Q: The target is a DUF4174 domain-containing protein from Paracoccaceae, possibly just one domain of it: MLRATLIALIAATALPATAQEVLDEYLWQARPIVLFANSPNDPRLVQQLDMLTQAERDLEERDVVIIVDTDDESDLRTEFRPQDFQFLLIGKDGQVQYRRPDPVPVRELVRVIDRMPLRRQEMGRN

The starting design is a 92-residue minibinder: DEDDEEDDEEEEEEEEEEREEDLELLEMMMKRFEEYVIRTIKRIAKLLKEAASGDSSEEAAEEIAKILKMFFKNMKRFMKYFYDILEKLESL

A model of the two together, with the target as the first chain:
């Protein structure tokens, strides 16, 4: 009884983050790309990561961070409920801006980001 | 000089559309920031309640400090974008 109570109290103080709390760290700071896959060996995940690692400068310029989620019980999965591989792009405002079930070429990613209103403000006063 | 007048009208319409887009962006940003403030307050309140009912007050204090540090970092970034957009609107 006391041991179970102590464990529950410790677990309560180390509460699992909700998807919103995980993403709040990035508000106004970065544009997360969340890559969902059922396995770290998913060919689509491997392909997507290969594309992204070769575009480091483009991603850094746009404040992109990459989150790989292969945990079937994560808070992000509870929120976004992917069925298989999923590409998810979240704006600096915390909103989902782009979602696809297949790997996304970097050129398309850049075009999507550069059309976001806050990105346009970052690039100039137009 | 009908062509000159038409060009001026198109430029004015584009500026008005840009102003409306910037105002919508400011409104959306305010809404998202307000939601973030409310979430942060609720998270801190929950940690304070748990600390008051247990012996984990040091862990709660450390977590609250981390939350506040992140909040002020995010607030600084939000304010910079907000004022940059306001400055653009005032120059129009």
């Amino acid at each position: 009884m006391l041991r179970a109570t102590l464990i529950a109290l410790i677990a309560a103080t180390a509460l699992p983050a909700t998807a919103q709390e995980v993403l709040d760290e990035y508000l106004w700071q970065a544009r997360p790309i969340v890559l969902f896959a059922n396995s770290p060996n998913d060919p689509r995940l491997v392909q997507q990561l290969d594309m992204l690692t070769q575009a480091e400068r483009d991603l850094e310029e746009r404040d992109v961070v990459i989150i790989v989620d292969t945990d079937d019980e994560s808070d992000l999965r509870t929120e976004f409920r992917p069925q298989d591989f999923q590409f998810l792009l979240i704006g600096k405002d915390g909103q989902v801006q782009y979602r696809r079930p297949d790997p996304v070429p970097v050129r398309e990613l850049v075009r999507v980001i550069d059309r976001m209103p806050l990105r346009r403000q970052e690039m100039g006063r137009n | 000089d009908e062509d000159d007048e038409e060009d001026d009208e198109e430029e004015e319409e584009e500026e008005e559309e840009e102003r409306e887009e910037d105002l919508e962006l400011l409104e959306m940003m305010m809404k998202r920031f307000e939601e973030y403030v409310i979430r942060t307050i609720k998270r801190i309140a929950k940690l304070l309640k748990e600390a008051a009912s247990g012996d984990s007050s040091e862990e709660a204090a450390e977590e609250i400090a981390k939350i506040l540090k992140m909040f002020f970092k995010n607030m600084k970034r939000f304010m910079k974008y907000f004022y940059d957009i306001l400055e653009k609107l005032e120059s129009l």

Where do they meet?

A: Two binder helices lie against the target's loop residues Leu27, Trp28 and Gln29, the neighbouring helical stretch from Gln20 to Glu25, and patches around Asp93 and from Pro117 to Arg125. All structures and binding effects here are computed, not measured.

Q: The first trial is Asn74His, in the binder's second helix. Asn74 hydrogen-bonds to the target's Gln29 and Asp24 backbone. What happens?

A: Predicted binding is about the same, so the parent sequence, the best design so far, stays. Histidine bonds to the target's Asp24 and Glu25 backbones and rests against Glu25 and Gln29, while binder Tyr81 loses contact with target Trp28. The changes may cancel out.

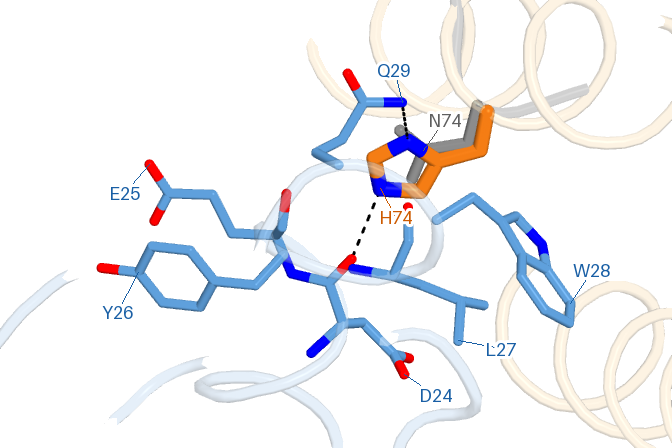
Asn74His near target Asp24 to Gln29, with the old binder overlaid on the new pose, the old side chain gray, the new one orange and target residues blue. Only one of the repeated predictions is pictured each time, with dashes for its possible hydrogen bonds; only those that persist from model to model count as bonds in the text.

Q: What about Ser56Asp, at a binder loop position with no lasting target contact?

A: The modelled interface is essentially unchanged, and the substitution is dropped. Aspartate finds no partner either.

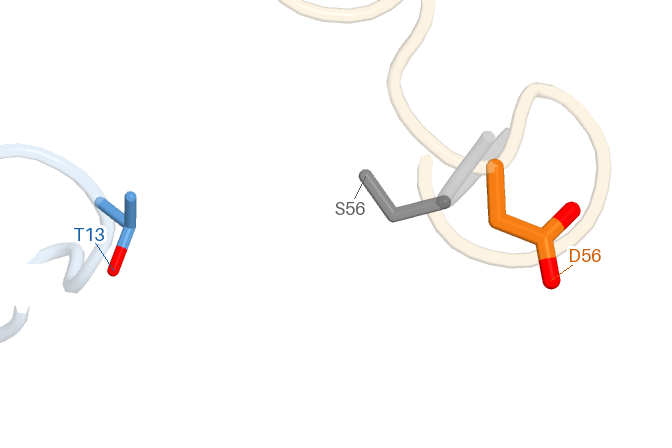
Ser56Asp, with target Thr13.

Q: Glu59, in the binder's second helix, also lacks a steady contact. How does Glu59His fare?

A: Predicted binding holds level, and the parent sequence stays. Histidine remains clear of the target, although elsewhere binder Lys88 comes near the like-charged target Arg125.

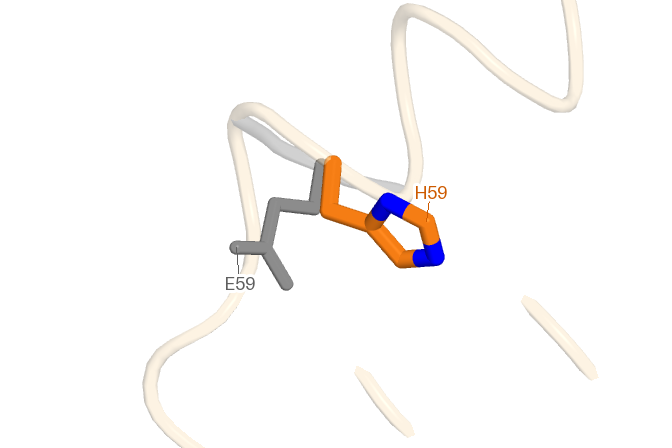
Glu59His, with the old binder overlaid on the new pose and no target residue close enough to draw.

Q: Asn74Val replaces the asparagine that bonds to the target's Asp24 backbone and Gln29. What follows?

A: The modelled interface improves, and this becomes the parent sequence. Valine gives up those hydrogen bonds and only grazes target Asp24, Leu27 and Trp28. A compact, nonpolar side chain may suit this partly hydrophobic spot better than asparagine or histidine, whose polar groups are costly to take out of water.

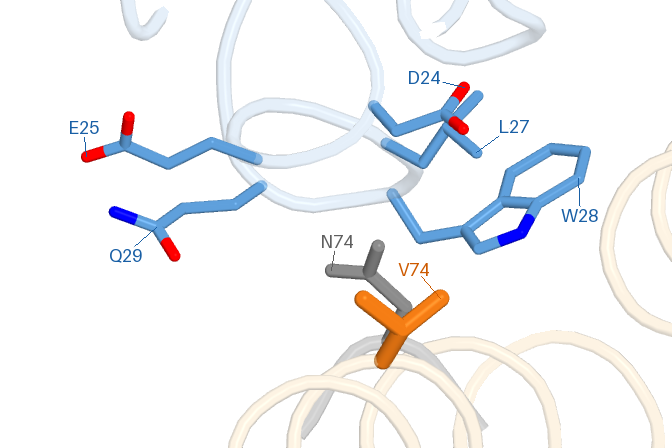
Asn74Val, with target Asp24, Glu25, Leu27, Trp28 and Gln29.

Q: Met29, in the binder's first helix, lies against target Trp28. What does Met29Ile do?

A: It makes no clear difference to predicted binding and is not kept. Isoleucine touches target Trp28 and Leu118, and binder Leu25 reaches target Gln121. Either hydrophobic side chain seems adequate.

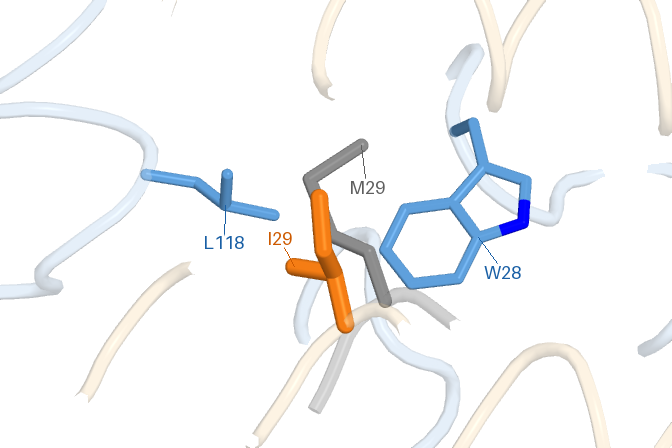
Met29Ile, with target Trp28 and Leu118.

Q: And Arg39Lys? That first-helix arginine leans on target Gln20 and forms a salt bridge with Asp24.

A: The modelled interface is comparable, so arginine stays. Lysine keeps the Gln20 contact but loses the bridge. Among other shifts, binder Arg32 gains a bridge to target Asp93, which may compensate.

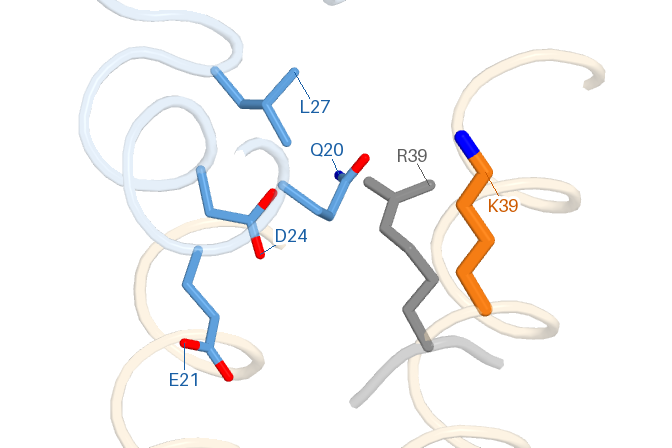
Arg39Lys, with target Gln20, Glu21, Asp24 and Leu27.

Q: Phe33, also in the binder's first helix, just brushes target Trp28. What comes of Phe33Val?

A: Predicted binding hardly moves, and the parent sequence stands. Valine brushes Trp28 too, suggesting the phenyl ring contributes little.

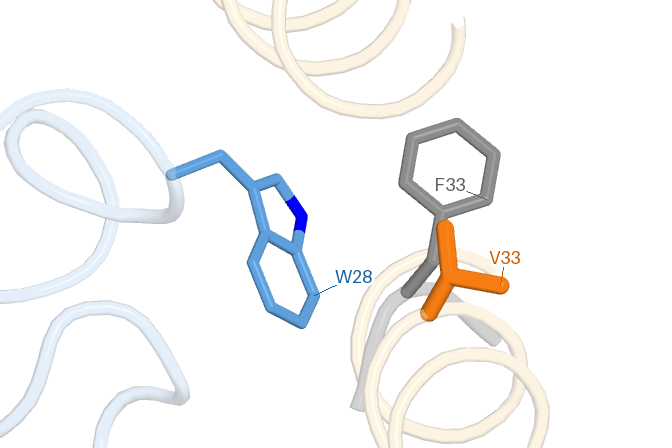
Phe33Val, with target Trp28.

Q: How about Phe78Asn, where the phenylalanine on the binder's second helix sits against target Trp28?

A: Predicted binding is weaker, so Phe78 is retained. Asparagine still touches Trp28, but a small polar amide is probably a poor replacement for an aromatic ring against the tryptophan's broad surface.

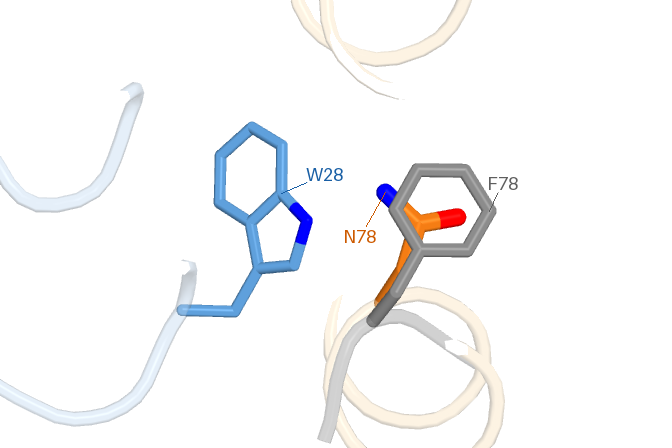
Phe78Asn, with target Trp28.

Q: Met29Tyr puts a ring in place of the binder methionine touching target Trp28. With what result?

A: The modelled interface is neither better nor worse, and methionine stays. Tyrosine contacts target Trp28, Leu118 and Gln121, hydrogen-bonding to the last. Other rearrangements may offset that: binder Glu21 loses its salt bridge to target Arg120, and binder Arg32 leaves target Trp28 for Asp93.

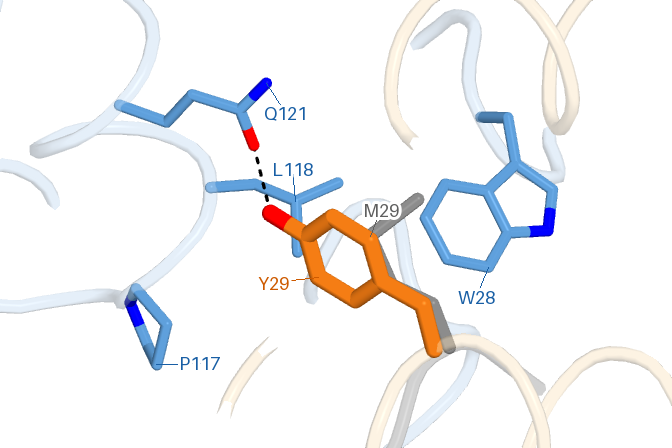
Met29Tyr, with target Trp28, Pro117, Leu118 and Gln121.

Q: Tyr36, on the binder's first helix, lies across target Asp24 and Leu27. What is the effect of Tyr36Arg?

A: The modelled interface deteriorates, and the substitution is discarded. Arginine touches both residues and even forms a salt bridge with Asp24, but the binder shifts position. The flat ring plausibly seats the helix against Leu27 better than a flexible, charged chain does.

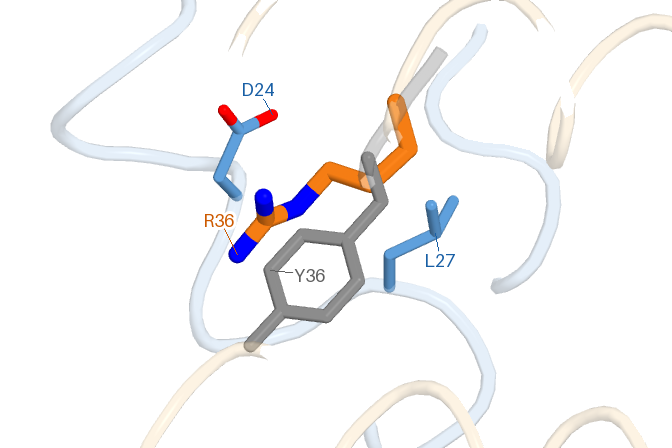
Tyr36Arg, with target Asp24 and Leu27.

Q: In the parent sequence, Lys88, late in the second helix, hydrogen-bonds to the backbone of target Arg125. What about Lys88Gln?

A: Predicted binding is similar, and lysine stays. Glutamine only skims target Gln121 and Arg125, so the bond appears dispensable.

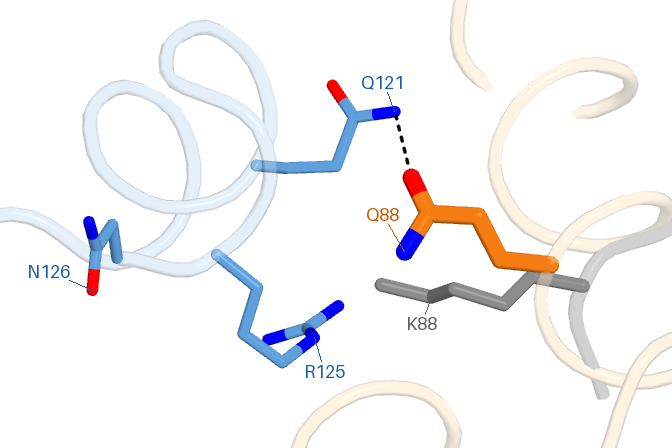
Lys88Gln, with target Gln121, Arg125 and Asn126.

Q: Phe33Gln replaces the binder ring that lightly touches target Trp28. How does it compare?

A: Predicted binding is stronger, and this design, which also carries Val74, becomes the parent sequence. Glutamine hydrogen-bonds to Trp28, perhaps through the indole NH. Neither phenylalanine nor valine has a side chain able to do that, which likely explains the gain.

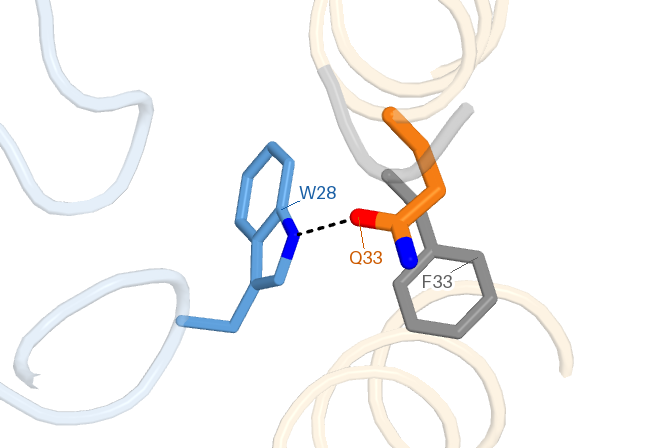
Phe33Gln, with target Trp28.

Q: Lys66, in the binder's second helix, grazes target Leu15. Does Lys66Ile matter?

A: The modelled interface is much as before, so the substitution is dropped. Although hydrophobic, isoleucine makes no lasting contact with that leucine.

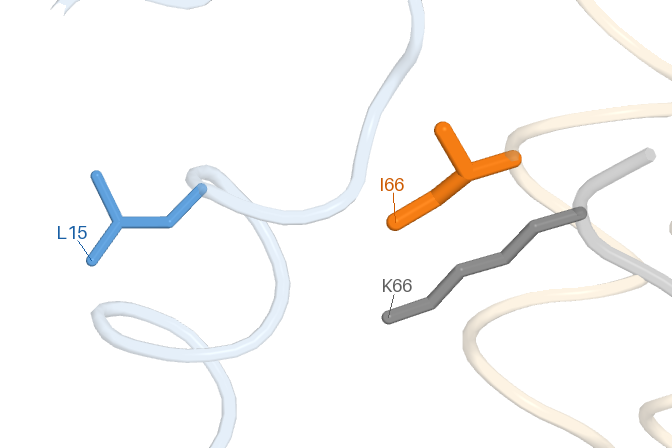
Lys66Ile, with target Leu15.

Q: Tyr81, on the same helix, touches target Trp28, Lys92, Leu118 and Glu122, and hydrogen-bonds to Lys92 and Glu122. What happens with Tyr81Leu?

A: Predicted binding stays about level, and tyrosine is kept. Leucine retains only the Trp28 and Leu118 contacts, while binder Arg32 and Met70 settle against target Asp93 and Asp24, respectively. The tyrosine's hydrogen bonds seem to add little.

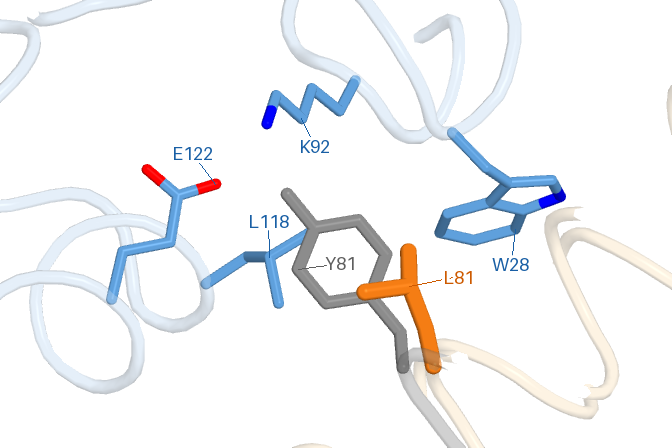
Tyr81Leu, with target Trp28, Lys92, Leu118 and Glu122.

Q: And Tyr81Gly, which removes that side chain altogether?

A: Again the modelled interface is comparable, and the parent sequence stays. Glycine has no steady target contact. The contacts do not explain why losing so much costs so little.

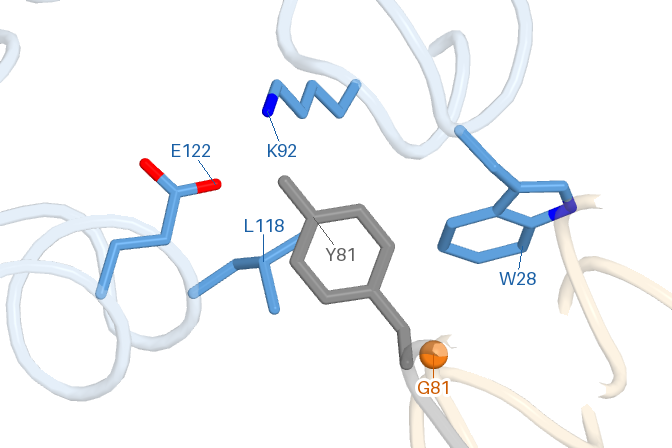
Tyr81Gly, with target Trp28, Lys92, Leu118 and Glu122.

Q: Lys66Asp reverses the charge of the binder lysine that grazes target Leu15. What then?

A: There is no appreciable change in predicted binding, and lysine remains. Aspartate, like isoleucine, makes no steady contact, so this position appears peripheral.

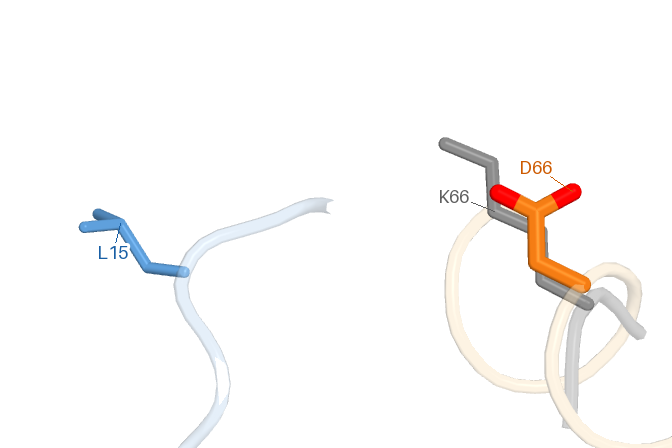
Lys66Asp, with target Leu15.

Q: Which design is best overall?

A: The one carrying Asn74Val and Phe33Gln. Its interface is predicted with confidence and improves on the starting model, with Val74 now resting against target Leu27. Its sequence is: DEDDEEDDEEEEEEEEEEREEDLELLEMMMKRQEEYVIRTIKRIAKLLKEAASGDSSEEAAEEIAKILKMFFKVMKRFMKYFYDILEKLESL

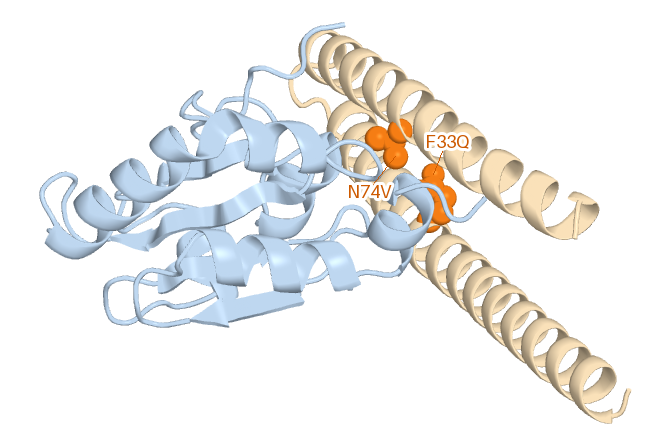
The final complex, with the target pale blue, the binder pale orange and side chains that differ from the start as orange spheres.

Q: What does this target want from a binder?

A: The predictions favor a close fit around the target's Leu27 and Trp28. On the binder, that means aromatic rings at 36 and 78, a compact nonpolar side chain such as valine at 74, and a hydrogen-bonding partner for Trp28 such as glutamine at 33. In the final model, binder Glu21, Asp22, Arg39 and Arg43 add salt bridges around this centre, though only Arg39 is varied, and lysine serves about as well there. Binder positions 29, 56, 59, 66, 81 and 88 tolerate the substitutions tried.

The predictions argue against trading the ring at 36 for arginine or the one at 78 for asparagine. They also caution against judging by contacts alone: a new salt bridge can accompany a poorer modelled interface, and lost hydrogen bonds a better one.